User: An exposed leucine juts from a loop of my target, a cupin domain-containing protein from a Trueperaceae bacterium, and a nanobody is modelled against it.

The target sequence is: MSLTRYDLAAAFAPSESGASRKLLISAPGLKVLYLSLMPGQGMPVHNHPGCTVTIQGMVGEATVWLEGEAHRLTSQELVTFSGELSVSPRNLSDAPAGVLISLVEAPMSTP

The starting nanobody is: DVQLQASGGGSVQAGGSLRLSCVASQNIFRKYVSGWYRQVPGSQRERVALIFDDFIEYAGSVEGRFTISRDNAKNSIYLQMNNLKPEDSAVYYCRAARGKTYWGQGTQVTVSS

In silico complex, binder last:
């Protein structure tokens, strides 16, 4: 049995050259990544079929486009939604932003 | 390196209109988060309008009176300011960002009552 610690303050690493994605956890049925965005950066529209998605605001303000609707997300806020929905996290603010994203897969069911 | 040039400020009586222009040295407004900000001396700069792709957002104090637009062929964004009020008096700046942030030099808008 082991415990792994992650320093989320150290994971926040915005870069002017492009959105920064750090995969912190990759385990069966679970991925956790830290997304750091300078103003004007973001991820293109995508989805995560078979997953439940959480996005937690860590630094600054991000805007999560979910099915074409904009949702503001600041620190200490958490949103969750079906990975079947189209999502695009972006930074429309004037300062760097960071979010923590979890992707949780449901096990496949067999009759 | 990107340079932004704002223009179109001036003096107008309350109820009047002005149109601000911001020209970029490169074709950036297609992909950059862009907008107009204003600053009154002694206050922080506030965003009055934002444009990104098809998304447009205004400060509540200017909604319905101001319209932001973009012309990618002219490397420009604009701010049409209608029904101006004395509280709209400020230095106006354009901004564009995609990782790096670029600011235009200010253009003064003065609205007399």

Numbering runs sequentially along each chain, not by an antibody scheme. What does the interface look like?

Reply: The structures and all effects on binding are computed, not measured. That leucine is the target's Leu92, surrounded by the binder's Val33, Leu50, Phe52 and Phe55. Nearby, the target's Arg72 and Asp94 form salt bridges with the binder, while CDR3 lies against the target's Pro39 and Glu16.

User: What does Gly99Ala do in the binder?

Reply: Predicted binding is sharply reduced. Gly99, in CDR3, makes a backbone hydrogen bond with the target's Pro39, and the alanine variant has no reliable pose. Even a methyl group may crowd this spot, or the loop may need a backbone shape that glycine adopts most easily.

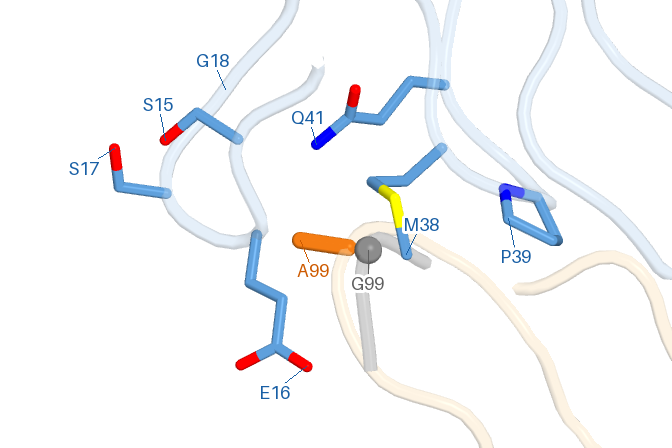
Gly99Ala overlaid on the earlier pose near Glu16 and Pro39, with the old side chain gray, the new one orange and target residues blue. In every panel, a dashed line is a polar contact in that particular model; the text counts only contacts that most of the models share.

User: And Glu57Ile?

Reply: The predicted effect is strongly negative. Glu57 in CDR2 forms a salt bridge with the target's Arg72. Isoleucine cannot pair with that charge, which probably explains why no convincing complex emerges.

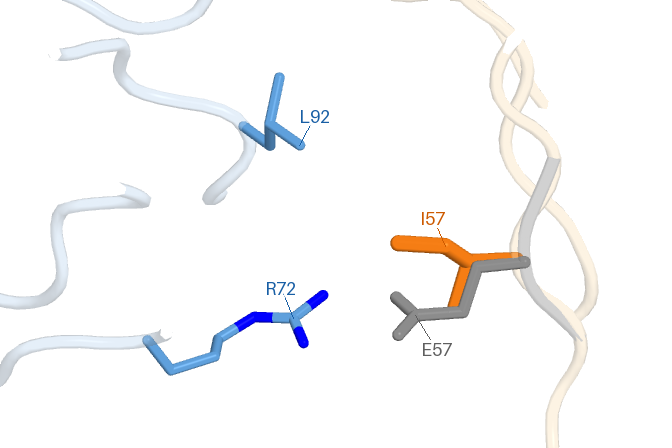
Glu57Ile overlaid on the earlier pose, with target residues Arg72 and Leu92.

User: What about Leu50Asn/Phe55Tyr?

Reply: The pair is computed to be highly unfavorable. Both CDR2 residues originally touch the target's Leu92, and Phe55 also meets its Trp65. The variant's placement is uncertain. Both substitutions add polarity to a hydrophobic patch, but this step cannot separate them.

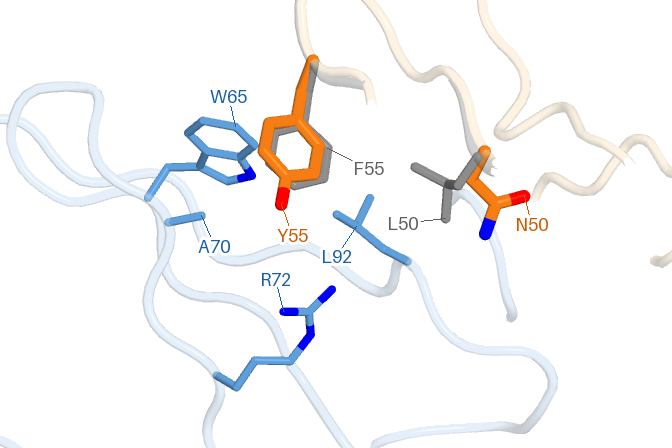
Leu50Asn/Phe55Tyr overlaid on the earlier pose, with target residues Trp65, Ala70, Arg72 and Leu92.

User: How does Ala97Tyr fare?

Reply: Predicted binding is greatly reduced. Ala97 in CDR3 rests against the target's Pro39, and with tyrosine the nanobody finds no dependable position. A space that suits a methyl group may be too tight for a ring.

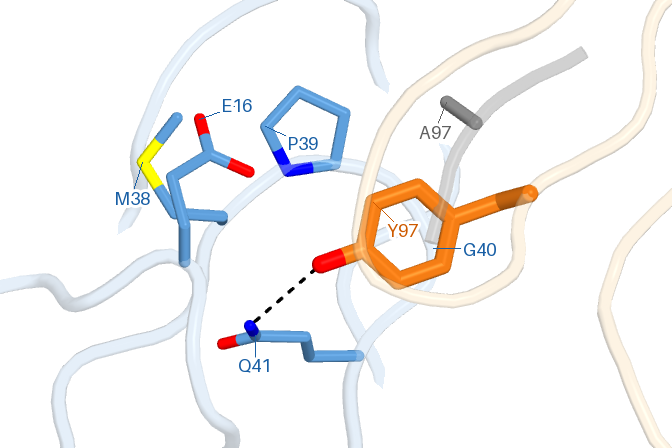
Ala97Tyr with target residues Glu16, Pro39 and Gly40.

User: And Phe55Ser/Arg98Thr?

Reply: The predicted effect is negative and large, leaving no trustworthy pose. Serine removes the ring that lay against the target's Trp65 and Leu92, whereas Arg98 in CDR3 only grazed its Glu16, Pro39 and Gly40. The lost ring is a plausible cause, though either substitution could contribute.

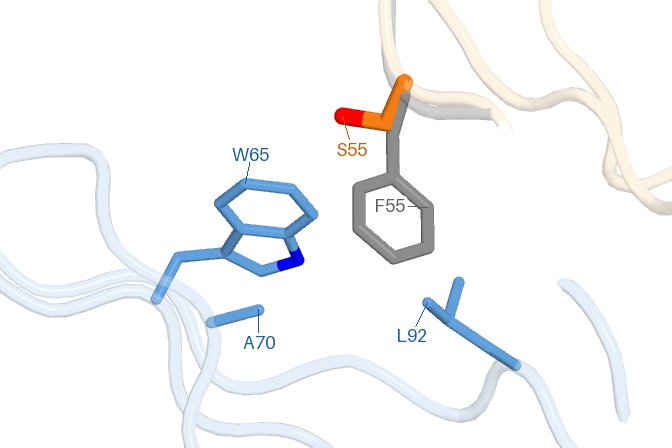
Phe55Ser overlaid on the earlier pose, with target residues Trp65, Ala70 and Leu92.

User: What does Phe55Tyr do alone?

Reply: Predicted binding is improved, and this becomes the best design so far. Tyrosine keeps the contacts with the target's Trp65 and Leu92 and also reaches its Ala70, so the slightly longer side chain seems to cover the patch better. That points to Leu50Asn as the problem in the earlier pair.

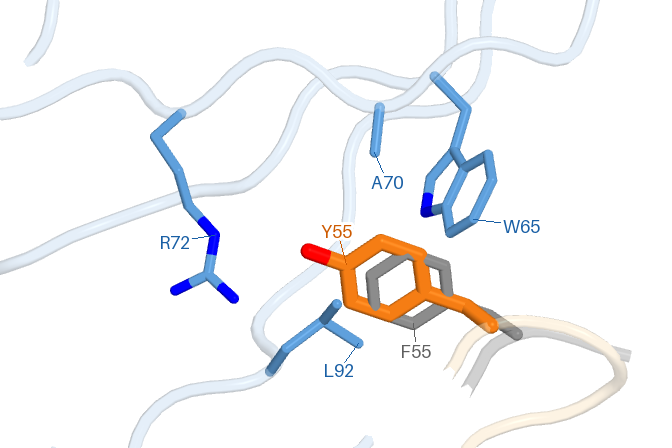
Phe55Tyr with target residues Trp65, Ala70, Arg72 and Leu92.

User: With Tyr55 carried forward, what about Arg95Ser/Arg98Ser?

Reply: This is computed to be very unfavorable. Arg95 in CDR3 lies against the target's Asp94 and forms a salt bridge with it, while Ser95 makes no lasting contact. Ser98 still brushes the target's Pro39 and Gly40, but no longer Glu16. The lost charge pair is the likelier cause, although it is not isolated.

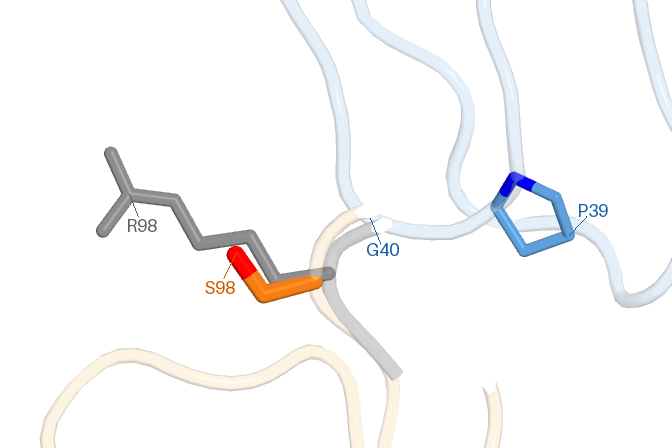
Arg98Ser with target residues Pro39 and Gly40.

User: And Lys100Asn?

Reply: Predicted binding is markedly reduced. Lys100 in CDR3 lies along the target's Glu16, which the shorter asparagine scarcely reaches. Lysine's length, and perhaps its positive charge near an acid, appear to matter.

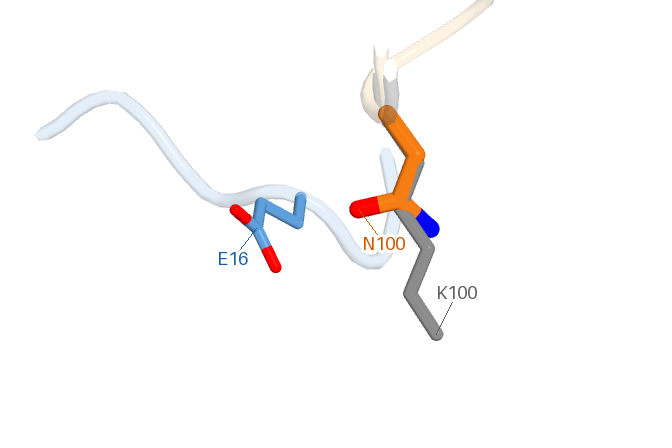
Lys100Asn with target residue Glu16.

User: What comes of Val33Ile/Glu57Met?

Reply: The predicted effect is heavily negative, with no clear docking arrangement. Val33 in CDR1 contacts the target's Gly40 and Leu92, and methionine gives up the Glu57 salt bridge to the target's Arg72. Losing that charge could suffice, as Glu57Ile suggests, so little can be said about Ile33.

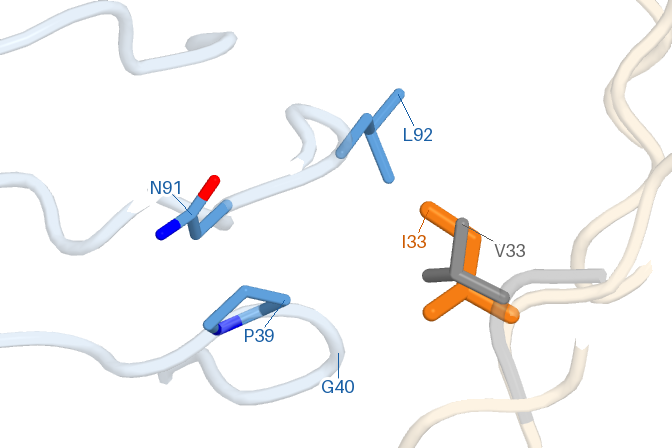
Val33Ile with target residues Pro39, Gly40 and Leu92.

User: How about Arg98Pro?

Reply: It is computed to be strongly unfavorable, and the pose becomes unreliable. Arg98 only skims the target, so its contacts do not explain this. Proline restricts the backbone and might distort CDR3 right beside Gly99.

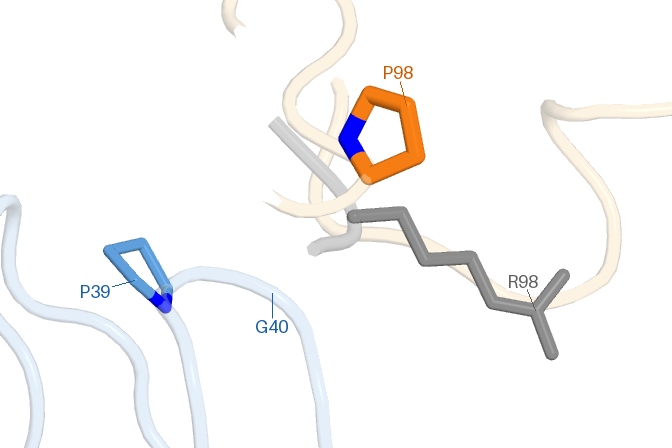
Arg98Pro with target residues Pro39 and Gly40.

User: And Leu50Phe?

Reply: Predicted binding is essentially unchanged, so Leu50 stays. Phenylalanine touches the target's Leu92 just as leucine does, suggesting that either hydrophobic side chain serves. The binder's framework Arg47 is no longer close to the target's like-charged Arg72, but no net gain follows.

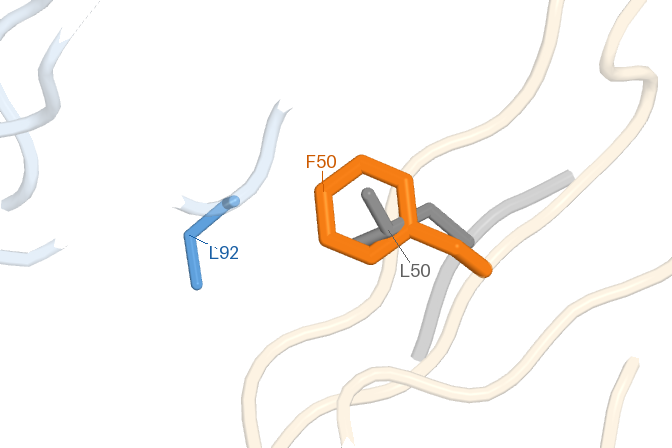
Leu50Phe with target residue Leu92.

User: What does Phe52Tyr/Gly99Gln do?

Reply: Predicted binding is severely reduced. Phe52 in CDR2 sits against the target's Arg90 and Leu92, and Gly99 hydrogen-bonds to its Pro39. The variant cannot be placed with confidence. Given Gly99Ala, glutamine alone could account for that, leaving Tyr52 unjudged.

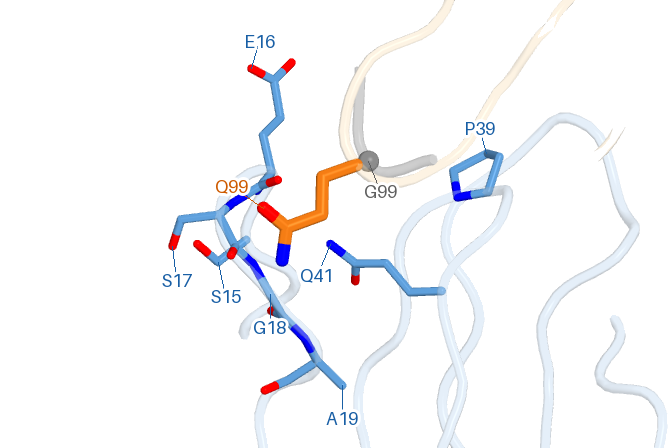
Gly99Gln overlaid on the earlier pose, with target residues Glu16, Pro39 and Gln41.

User: And Glu57Gly/Gly99Asp?

Reply: The predicted effect is strongly negative, and no credible pose results. Glycine removes the acid facing the target's Arg72, while aspartate puts bulk and negative charge near its Pro39 and Glu16. Either might be enough.

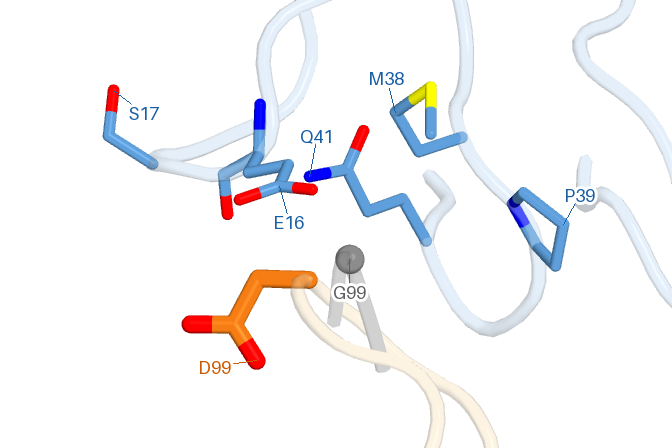
Gly99Asp overlaid on the earlier pose, with target residues Glu16, Pro39 and Gln41.

User: What about Leu50Tyr/Lys100His?

Reply: Together they are computed to be highly unfavorable, with the binding mode left unresolved. Leu50 touched the target's Leu92, and Lys100 its Glu16. Since position 50 accepts phenylalanine, suspicion falls on tyrosine's hydroxyl or on the shorter, mostly neutral histidine.

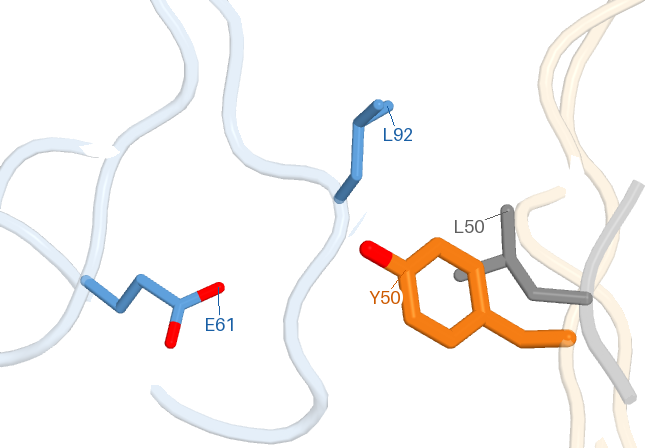
Leu50Tyr with target residues Glu61 and Leu92.

User: And Ala97Leu/Lys100Tyr?

Reply: Predicted binding is much reduced, and the model settles on no firm pose. Leucine may crowd the target's Pro39 where alanine fitted, and tyrosine removes the flexible, positive side chain beside its Glu16. Their shares cannot be separated.

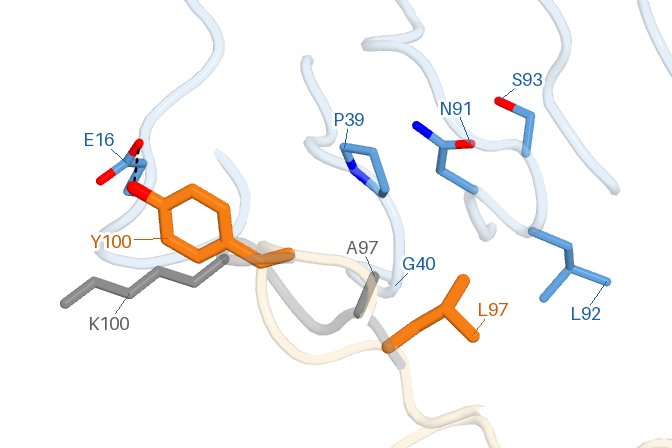
Ala97Leu/Lys100Tyr with target residues Glu16, Pro39, Gly40 and Leu92.

User: How does Arg95Tyr/Gly99Ile fare?

Reply: The predicted effect is large and negative. Tyrosine cannot replace arginine's salt bridge to the target's Asp94, and isoleucine adds a branched side chain where glycine approaches its Pro39. Both could help explain the lack of a reliable complex.

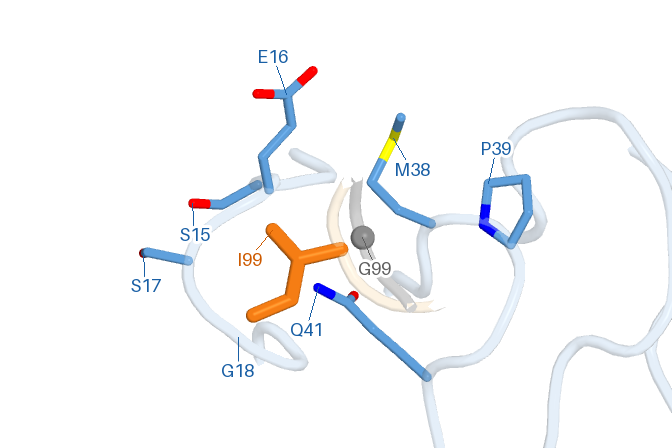
Gly99Ile overlaid on the earlier pose, with target residues Glu16, Met38 and Pro39.

User: What about Val33Leu/Phe52Tyr?

Reply: The pair is computed to be favorable and joins Tyr55 in the best design so far. Leu33 keeps valine's contacts with the target's Gly40 and Leu92 and extends to its Pro39. Tyr52 meets the target's Arg90 and Leu92 as phenylalanine did, while the binder's Leu50 loses touch with Leu92. Leucine's longer reach may fill the space between the target loops better, but neither substitution can be credited alone.

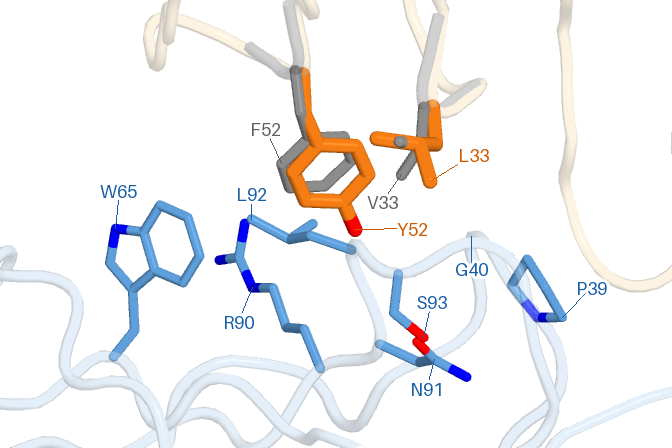
Val33Leu/Phe52Tyr with target residues Pro39, Gly40, Arg90 and Leu92.

User: From there, what does Tyr55Ile/Gly99His do?

Reply: Predicted binding is steeply reduced, with no dependable placement. Isoleucine removes the ring spanning the target's Trp65, Ala70 and Leu92, and histidine displaces the glycine next to its Pro39. The latter could explain the result by itself.

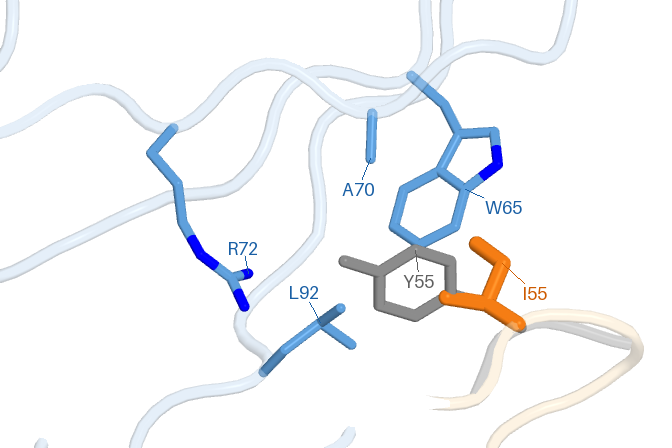
Tyr55Ile overlaid on the earlier pose, with target residues Trp65, Ala70 and Leu92.

User: And Gly99Trp?

Reply: It is computed to be very unfavorable, and the pose is again uncertain. The largest side chain fares poorly just as alanine does, suggesting that the close backbone approach to the target's Pro39 depends on glycine.

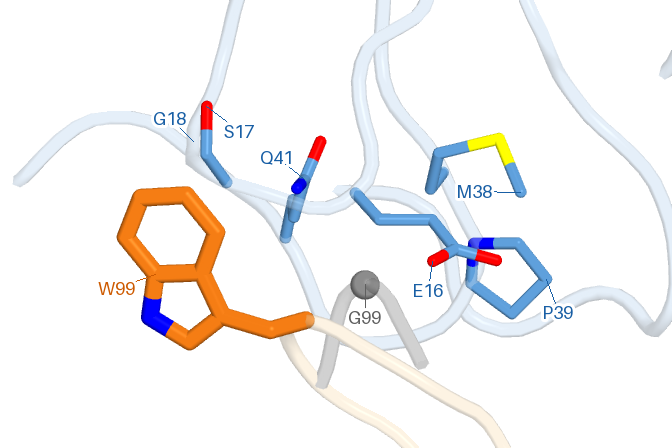
Gly99Trp overlaid on the earlier pose, with target residues Glu16, Met38 and Pro39.

User: Which design is best overall?

Reply: The one carrying Val33Leu/Phe52Tyr/Phe55Tyr. Its predicted binding is greatly improved over the start, though the modelled interface is only moderately confident.

Its sequence is: DVQLQASGGGSVQAGGSLRLSCVASQNIFRKYLSGWYRQVPGSQRERVALIYDDYIEYAGSVEGRFTISRDNAKNSIYLQMNNLKPEDSAVYYCRAARGKTYWGQGTQVTVSS

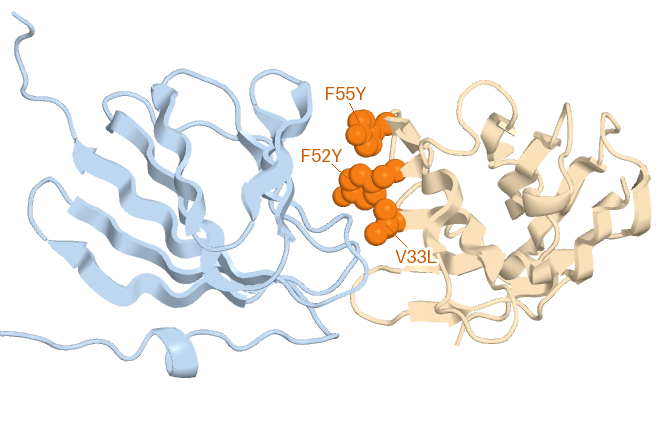
The whole final complex, with the target pale blue, the binder pale orange and side chains that differ from the start as orange spheres.

User: So what does this target want from a binder?

Reply: The predictions favor hydrophobic and aromatic cover around the target's Leu92. The binder supplies it with Leu33, which also reaches the target's Pro39 and Gly40, Tyr52 against its Arg90, and Tyr55 against its Trp65 and Ala70. At binder position 50, leucine or phenylalanine serves, while asparagine appears costly.

Around that patch, they favor complementary charges: the binder's Glu57 for the target's Arg72, Arg95 for its Asp94, and the long Lys100 beside its Glu16. The framework contributes too, with Tyr37 hydrogen-bonding to the target's Asp94, and Arg47 pairing with that acid and bonding to the Leu92 backbone, though neither is varied here.

Against the target's Pro39, the predictions favor a compact CDR3 with Ala97 and Gly99. They argue against bulk at 97, proline at 98, any replacement of Gly99, and giving up those complementary charges.